# Side-chain replacements in a minibinder against Nocardia CyaB

The target is CyaB, a putative adenylyl cyclase from Nocardia, possibly represented here by a single domain. The site is a surface of β-strands bordered by loops and helices, where charged and polar side chains mix with a few nonpolar ones.

Target sequence: MIEAEYKARLTAPDQVRAALHERATPDTVSYQDTYYDTSTGDLDRTGRELRLRTIEDRCGNRHHVLTFKDPAVDEATGSKPEFETLVTDRDGMHDIITRLGYQPNLSFTKRCENFQFTAAGRRMLATIAQVPEIDGTYLELETQAEEPDLPQAFAELRAILTELGVTPEELTTELYTDAVRHARQPSAAPSGRNG

The starting binder is a helical protein of 93 residues: MEEIEEALKELYKEAIEVAGNNEKYQQLFTFLFIAEKLAKDIDKLPKEEFEQLANNLLKRMEEAEKEYTDEKAKEIVRGIMEVAKELLKIKSQ

In silico complex, binder last:
């Protein structure tokens, strides 16, 4: 299974949020993410990610998830193969990761409203996301698909984006990790990643 | 309610300066987010449910404050607790 995903930086987030409320009641959750890499950035250099995430709801219930992402398979969207599992012992997993030679290199919080619904027989997840250090509100719209079905999955996602009023110009492949690192630089100088 | 929104904005700014890459203090953003959603939903949630969520948040923040060692982080979490207490007063009226 591959995660088919579009991400957008919303120009009208309240309108999109209202449209999503017509489809589902959201779960309000906070993600506390820690990204790991070697001291030389081996994962980042190859377009890979290793993340330990704590998901916390308004009641204080917590779940922990270990996620690994391979390099993007779709250049237009930046969608990546994703391998994910629940972790019952967050600190134990952290210890395993560090003993394997990885270290935490970025931690940040993502504020999320997760809308789950079915469209065209597919389970969809729409997430309205904000990161405190980053200006703007983002939409992540995703579903799971097998590789031969990806074109149809993306077509269905685009149909939903149109219904939500999200334009193609709002679509982005910007990584939250890059945006957070940039926001934390002294003097706020642009990183110049693509020059 | 505008006073609460302004307080939350100021607390967010202070939390950004304290948390940085520190996973422990990234928790402040979780507390701020929950407090903000309670403020937004105060008229949408039944009184009993609102009070249960707000009191649970207060308990969690009290426990976090005891474990924090950074004095600015302690000040911020106490500020969020005052917001949650004010929301409880508003809801009870």
């Amino acid at each position: 299974m591959i995660e088919a995903e579009y991400k957008a930086r919303l120009t009208a987030p309240d309108q999109v949020r209202a449209a999503l409320h017509e489809r589902a009641t959201p779960d309000t959750v906070s993600y506390q993410d820690t990204y790991y890499d070697t001291s030389t950035g081996d994962l980042d250099r190859t377009g890979r990610e290793l993340r330990l995430r704590t998901i916390e709801d308004r009641c204080g219930n917590r779940h922990h998830v270990l996620t690994f992402k391979d390099p993007a398979v779709d250049e237009a969207t930046g969608s990546k193969p994703e391998f994910e599992t629940l972790v019952t012992d967050r600190d134990g997993m952290h210890d395993i990761i560090t003993r394997l030679g990885y270290q935490p290199n970025l931690s940040f919080t993502k504020r999320c409203e997760n809308f789950q619904f079915t469209a065209a027989g597919r389970r969809m997840l729409a997430t309205i996301a904000q990161v405190p250090e980053i200006d703007g509100t983002y939409l992540e719209l995703e579903t799971q698909a097998e590789e031969p079905d990806l074109p149809q999955a993306f077509a269905e996602l685009r149909a939903i984006l149109t219904e939500l009023g999200v334009t193609p110009e709002e679509l982005t492949t910007e990584l939250y990790t890059d945006a957070v690192r940039h926001a934390r630089q002294p003097s706020a100088a642009p990183s110049g990643r693509n020059g | 309610m505008e006073e609460i929104e302004e307080a939350l904005k100021e607390l967010y700014k202070e939390a950004i300066e304290v948390a940085g890459n520190n996973e422990k203090y990234q928790q402040l953003f979780t507390f701020l987010f929950i407090a903000e959603k309670l403020a937004k939903d105060i008229d949408k949630l039944p009184k009993e449910e609102f009070e249960q969520l707000a009191n649970n948040l207060l308990k969690r923040m009290e426990e976090a404050e005891k474990e924090y060692t950074d004095e600015k982080a302690k000040e911020i979490v106490r500020g969020i607790m005052e917001v949650a207490k004010e929301l409880l007063k508003i809801k009870s009226q």

All structures and binding effects described here are computed, and none is measured experimentally. Each step makes replacements in the binder and compares the result with the reference, the best design up to that point.

## Step 1: Glu36Asp/Lys40Arg/Leu53Ala

Glu36Asp/Lys40Arg/Leu53Ala is a far poorer predicted binder than the starting design, with no reliable placement on the target. In the reference, Glu36 forms a salt bridge with target Arg111, Leu53 rests against target Arg58 and Cys59, and Lys40 has no persistent partner. Shortening the acid and the leucine may withdraw both from reach.

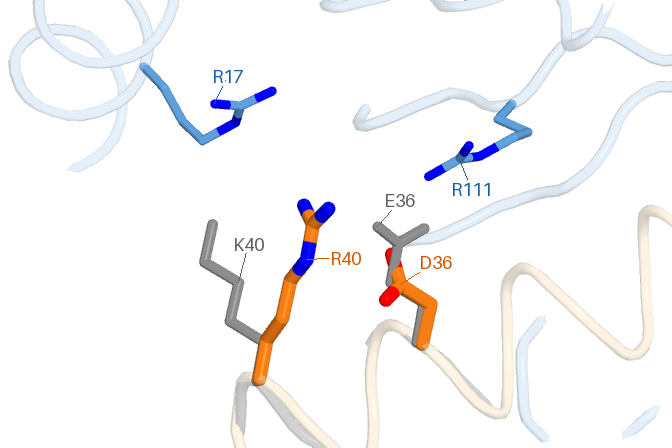
Lys40Arg and Glu36Asp overlaid on the reference pose near target Arg17 and Arg111, with old side chains gray, new ones orange and target residues blue. In every panel, a dashed line is a polar contact in that particular model; a bond that most other predictions lack is treated as absent in the text.

## Step 2: Tyr12Val/Ile34Val/Lys37Arg

Predicted binding is much weaker with Tyr12Val/Ile34Val/Lys37Arg, and the pose becomes uncertain. Tyr12 originally hydrogen-bonds to target Arg111 and contacts Pro132, Ile34 meets target Arg58, and Lys37 pairs with target Glu113. The smaller valines could leave gaps, although their effect cannot be separated from that of the arginine.

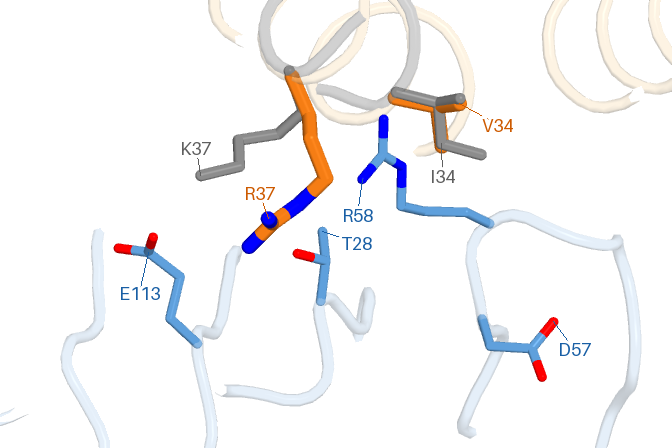
Lys37Arg and Ile34Val on the reference pose, with target Thr28, Asp57, Arg58 and Glu113.

## Step 3: Glu23Ala

Glu23Ala alone underperforms severely in silico, leaving no convincing complex. From the loop between the binder's first two helices, Glu23 hydrogen-bonds to target Thr34 and forms a salt bridge with Arg90. Alanine can do neither, which suggests that the carboxylate helps anchor this loop.

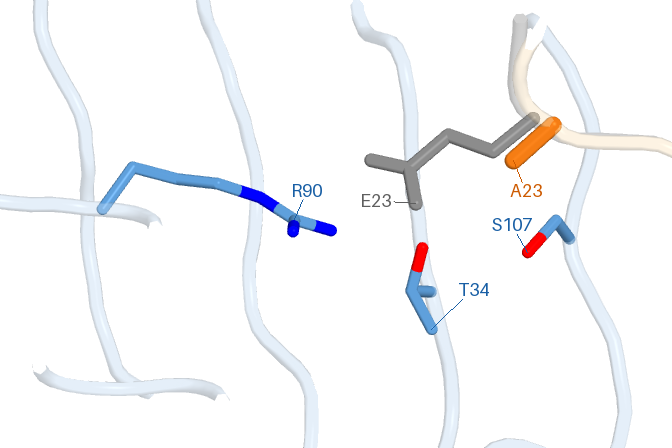
Glu23Ala on the reference pose, with target Thr34, Arg90 and Ser107.

## Step 4: Phe29Tyr

With Phe29Tyr, the modelled interface deteriorates sharply and the binder's position is no longer well defined. Phe29, in helix 2, lies against target Thr109 and Pro132. Tyrosine adds only a hydroxyl, so the ring probably occupies a space with no room, or no hydrogen-bond partner, for a polar tip.

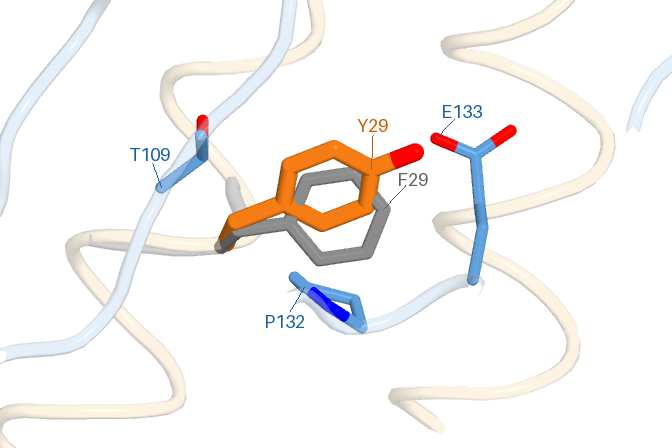
Phe29Tyr on the reference pose, with target Thr109, Pro132 and Glu133.

## Step 5: Gln26Tyr/Phe33Leu/Lys40Arg

Gln26Tyr/Phe33Leu/Lys40Arg is a much poorer predicted binder, again lacking a dependable pose. Gln26 lies along target Ser107 and Phe108 and hydrogen-bonds to both backbone and side chain of Thr109, a pattern tyrosine is unlikely to reproduce. Leucine also offers less surface than Phe33, which covers target Thr28, Val29, Arg111 and Cys112. Either change could contribute, as could that at the unengaged position 40.

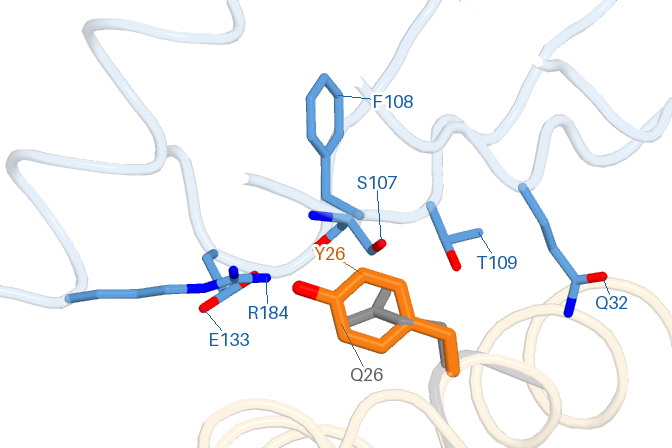
Gln26Tyr on the reference pose, with target Gln32, Ser107 to Thr109, Glu133 and Arg184.

## Step 6: Leu8Ile

Leu8Ile outperforms the starting design in silico and becomes the reference. Neither side chain at this helix 1 position makes lasting contact with the target, so the contacts do not explain the gain.

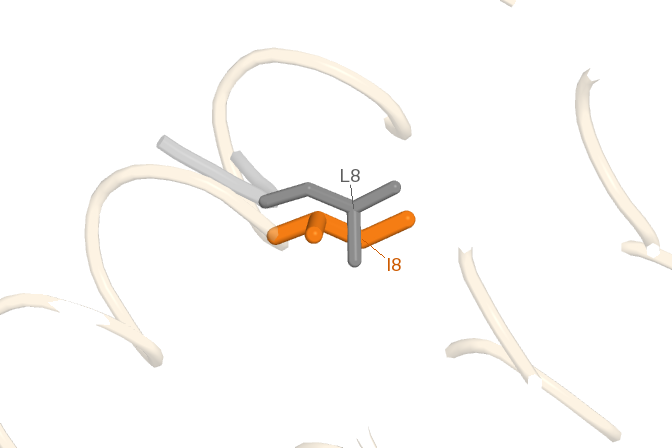
Leu8Ile, with no target residue close enough to draw.

## Step 7: Ile16Met/Asn21His/Phe31Tyr

Predicted binding is weaker for Ile16Met/Asn21His/Phe31Tyr, and the binder adopts a different pose. In the reference, Ile16 contacts target Glu133, while Asn21 hydrogen-bonds to target Arg184 and the backbone of Asn105 and Ser107. Now Met16 meets target Leu150 and Pro151, His21 only grazes target Pro71 and Val73, and the previously unengaged position 31 bonds to target Thr173. Losing the asparagine's network may have released the original pose.

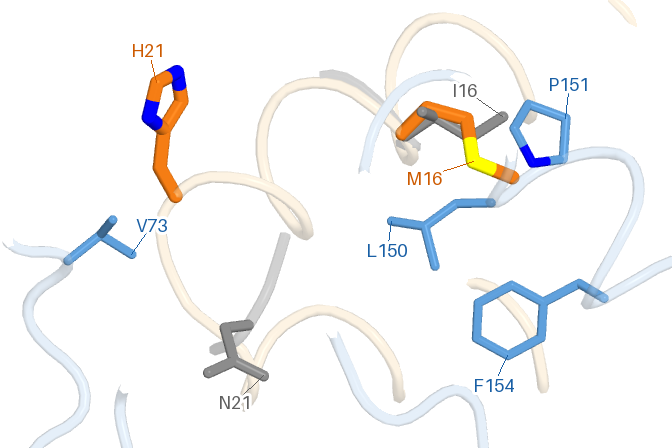
Asn21His and Ile16Met, with the old binder overlaid on the new pose beside target Val73, Leu150, Pro151 and Phe154.

## Step 8: Tyr12Phe/Gln27Pro/Lys37Glu

The modelled interface improves greatly with Tyr12Phe/Gln27Pro/Lys37Glu, and all three are carried forward. Phe12 stays against target Pro132 but gives up the tyrosine's hydrogen bond to Arg111. That arginine now pairs with binder Glu37, whereas Lys37 had paired with target Glu113. Pro27 settles against target Gln32, which the glutamine only brushed, and proline is generally well tolerated near the start of a helix. The charge reversal is a plausible contributor, but the gain belongs to the set.

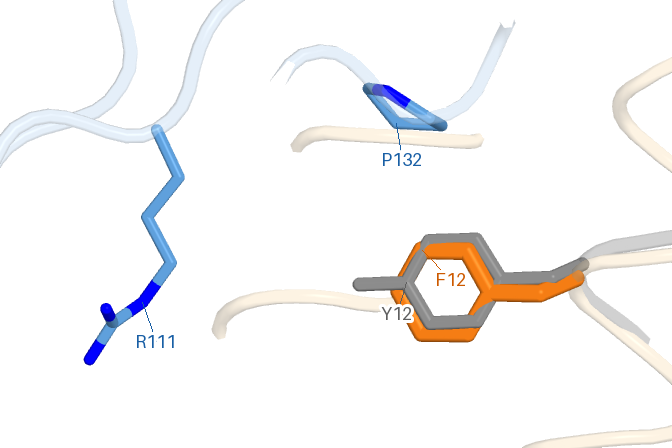
Tyr12Phe beside target Arg111 and Pro132.

## Step 9: Glu37Arg

Glu37Arg is a poorer predicted binder than the new reference. The salt bridge to target Arg111 gives way to a positive charge close to both Arg111 and Arg58. Made alone, this replacement supports the inference that these arginines favor an acid opposite them.

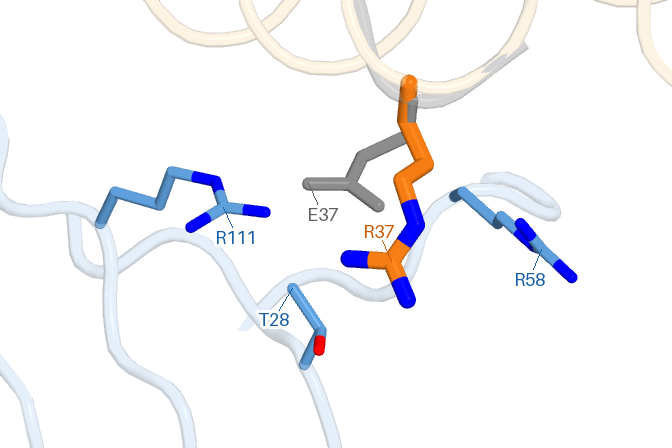
Glu37Arg with target Thr28, Arg58 and Arg111.

## Step 10: Glu23Asp/Phe33Glu/Leu53Trp

Glu23Asp/Phe33Glu/Leu53Trp underperforms in silico. In this reference, Glu23 pairs with target Arg184; Asp23 preserves that bridge but loses contact with Leu106. Glu33 gains a hydrogen bond to target Ser30 while surrendering the phenyl ring's contacts with Lys110 and Pro132, and Trp53 retains target Arg58 but not Cys59. The added polar bond apparently fails to offset the lost packing.

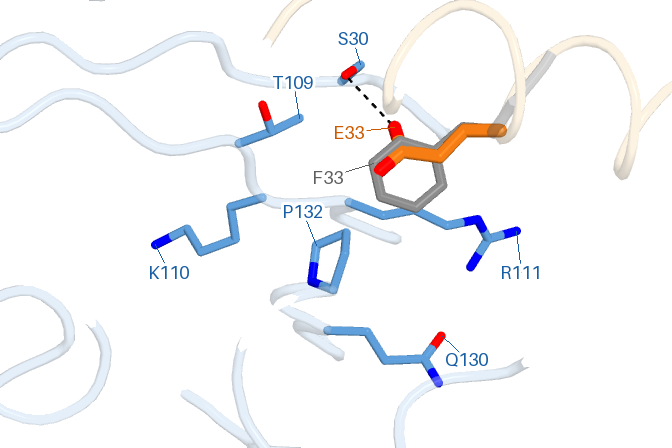
Phe33Glu with target Ser30, Thr109 to Arg111, Gln130 and Pro132.

## Step 11: Ile16Thr/Phe33Lys/Leu53Tyr

With Ile16Thr/Phe33Lys/Leu53Tyr, predicted binding weakens and the pose shifts. Thr16 loses the isoleucine's contact with target Pro132, and Tyr53 loses the leucine's with Cys59. Lys33 still lies along target Arg111 and Pro132 and adds a hydrogen bond to Gln130, but a flexible, positive chain may substitute poorly for a ring beside an arginine.

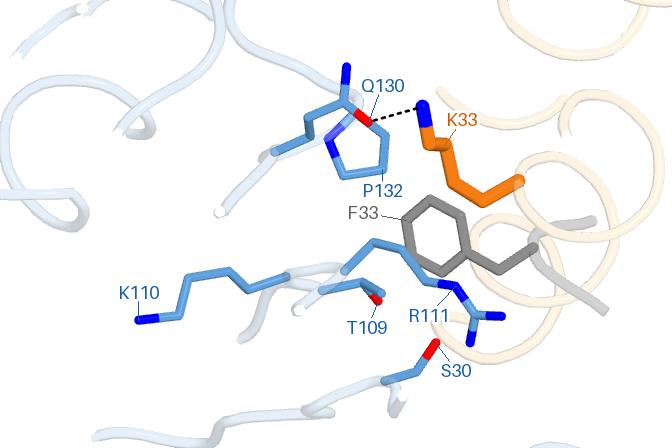
Phe33Lys with target Ser30, Thr109 to Arg111, Gln130 and Pro132.

## Step 12: Ile16Val/Glu23Lys/Phe33Ser

The modelled interface deteriorates markedly with Ile16Val/Glu23Lys/Phe33Ser. Lys23 still touches target Ser107 but loses both the hydrogen bond to its backbone and the salt bridge to Arg184. Val16 scarcely reaches target Pro132, and Ser33 keeps only Arg111 of the phenylalanine's partners. Reversed charge and reduced nonpolar surface probably both matter.

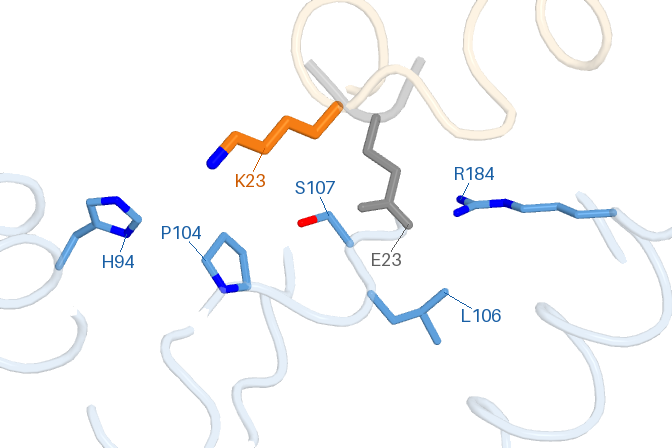
Glu23Lys with target His94, Pro104, Leu106, Ser107 and Arg184.

## Step 13: Gly20Thr/Pro27Thr/Arg60His

Gly20Thr/Pro27Thr/Arg60His is a poorer predicted binder. Thr20 hydrogen-bonds to target Glu133 and Arg184, which glycine hardly contacted, and Thr27 bonds to target Gln32 where proline simply rested. In helix 3, however, His60 meets target Gly60 and forfeits the arginine's salt bridge to Glu56. That loss, or the accompanying rearrangement of binder Glu23, may outweigh the new bonds.

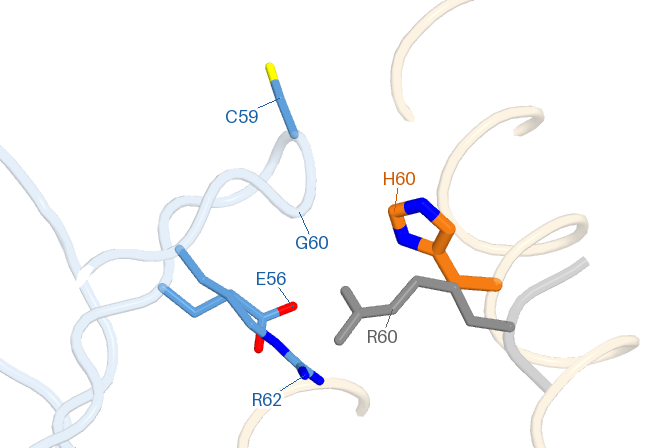
Arg60His with target Glu56, Cys59, Gly60 and Arg62.

## Step 14: Asp41Glu/Leu53Lys/Arg60Gln

Predicted binding falls steeply with Asp41Glu/Leu53Lys/Arg60Gln, and the binder docks differently. The salt bridges from Asp41 to target Arg58 and from Arg60 to target Glu56 disappear, as does the Leu53 contact with target Arg58 and Cys59. Lys53 instead pairs with target Glu169, which also lies unfavorably near binder Glu41. Altering these neighboring contacts together seems to unseat the binder.

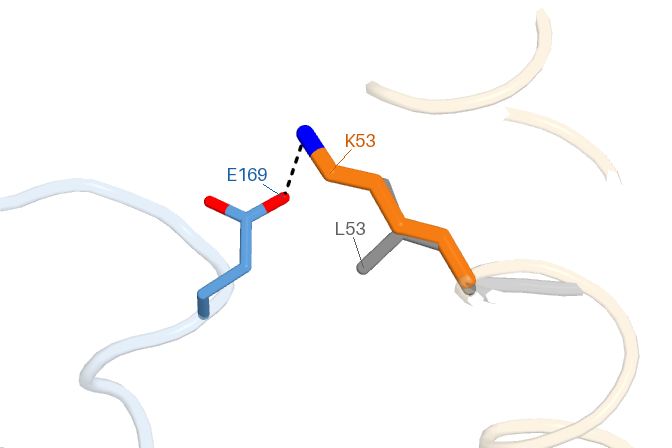
Leu53Lys beside target Glu169, with the old binder overlaid on the new pose.

## Step 15: Lys9Glu/Glu17Lys/Lys40Glu

Lys9Glu/Glu17Lys/Lys40Glu outperforms the reference in silico and takes its place. Glu9 forms a salt bridge with target Arg193, where lysine had no regular partner. Glu40 makes no stable contact but removes a positive charge near target Arg111, and position 17 stays out of the interface. Better charge complementarity is a reasonable explanation, though no replacement is isolated.

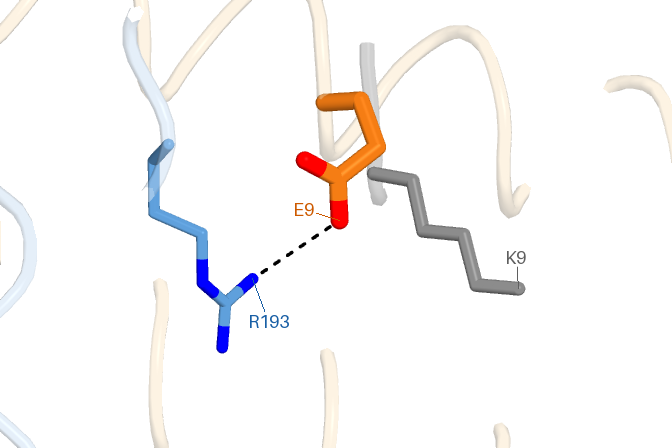
Lys9Glu beside target Arg193.

## Step 16: Glu9Lys/Gln26Asn/Thr30Ile

Glu9Lys/Gln26Asn/Thr30Ile is a far poorer predicted binder. Lys9 abandons the bridge to target Arg193. The shorter Asn26 side chain bonds to the backbone of target Ser107 and no longer to Thr109, although the residue's own backbone still does. Ile30 keeps contact with target Ser30 and Glu56 but cannot supply the threonine's hydrogen bonds to Ser30 and Gln32. Each replacement removes a polar interaction, and their shares of the loss are unresolved.

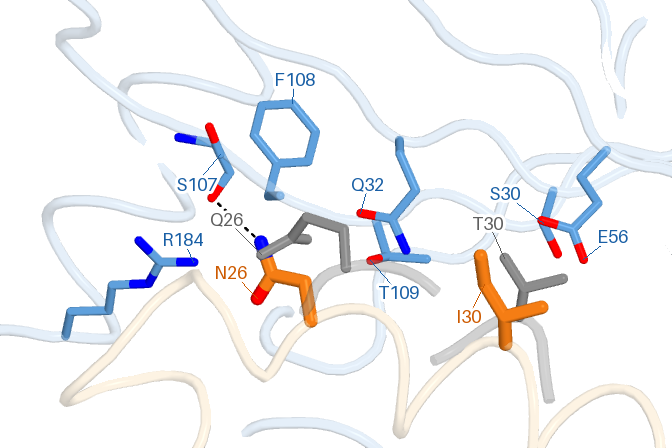
Gln26Asn and Thr30Ile with target Ser30, Gln32, Glu56, Ser107 to Thr109 and Arg184.

## The resulting design and what the target favors

The best design is that of step 15, carrying Leu8Ile/Lys9Glu/Tyr12Phe/Glu17Lys/Gln27Pro/Lys37Glu/Lys40Glu. Its predicted binding is far stronger than that of the start, and its interface is modelled with confidence.

Final sequence: MEEIEEAIEELFKEAIKVAGNNEKYQPLFTFLFIAEELAEDIDKLPKEEFEQLANNLLKRMEEAEKEYTDEKAKEIVRGIMEVAKELLKIKSQ

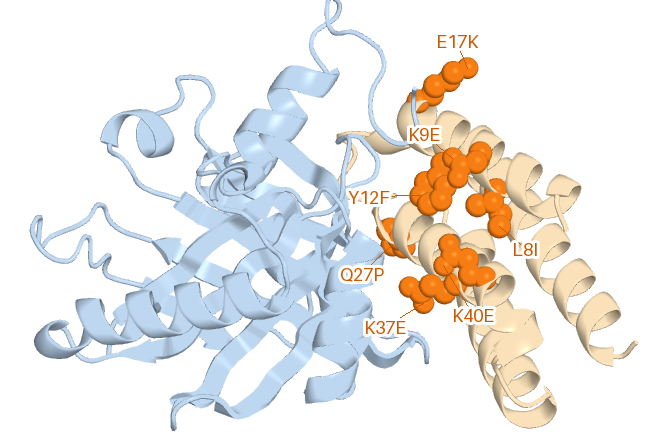
The final complex, with the target pale blue, the binder pale orange and side chains that differ from the start as orange spheres.

The predictions favor acids facing the target's arginines. In this design, binder Glu37 pairs with Arg58 and Arg111, Glu23 with Arg90, and Glu9 and Glu36 with Arg193. The opposite arrangement appears at binder Arg60, which pairs with target Glu56.

Along the target's strands, the models favor polar side chains of the right length: binder Asn21 for the backbone of Asn105 and Ser107, Gln26 for Thr109, and Thr30 for Ser30 and Gln32, with Pro27 resting alongside. Binder Phe12, Phe29 and Phe33 supply nonpolar rings around target Pro132, flanked by the aliphatic Ile16 and Ile34.

The clearest things to avoid, each tested alone, are alanine at binder position 23, a ring hydroxyl at 29 and arginine at 37. Less directly, the combined replacements argue against smaller or charged residues at 33, changes to the amides at 21 and 26, and trading packing or salt bridges for additional hydrogen bonds.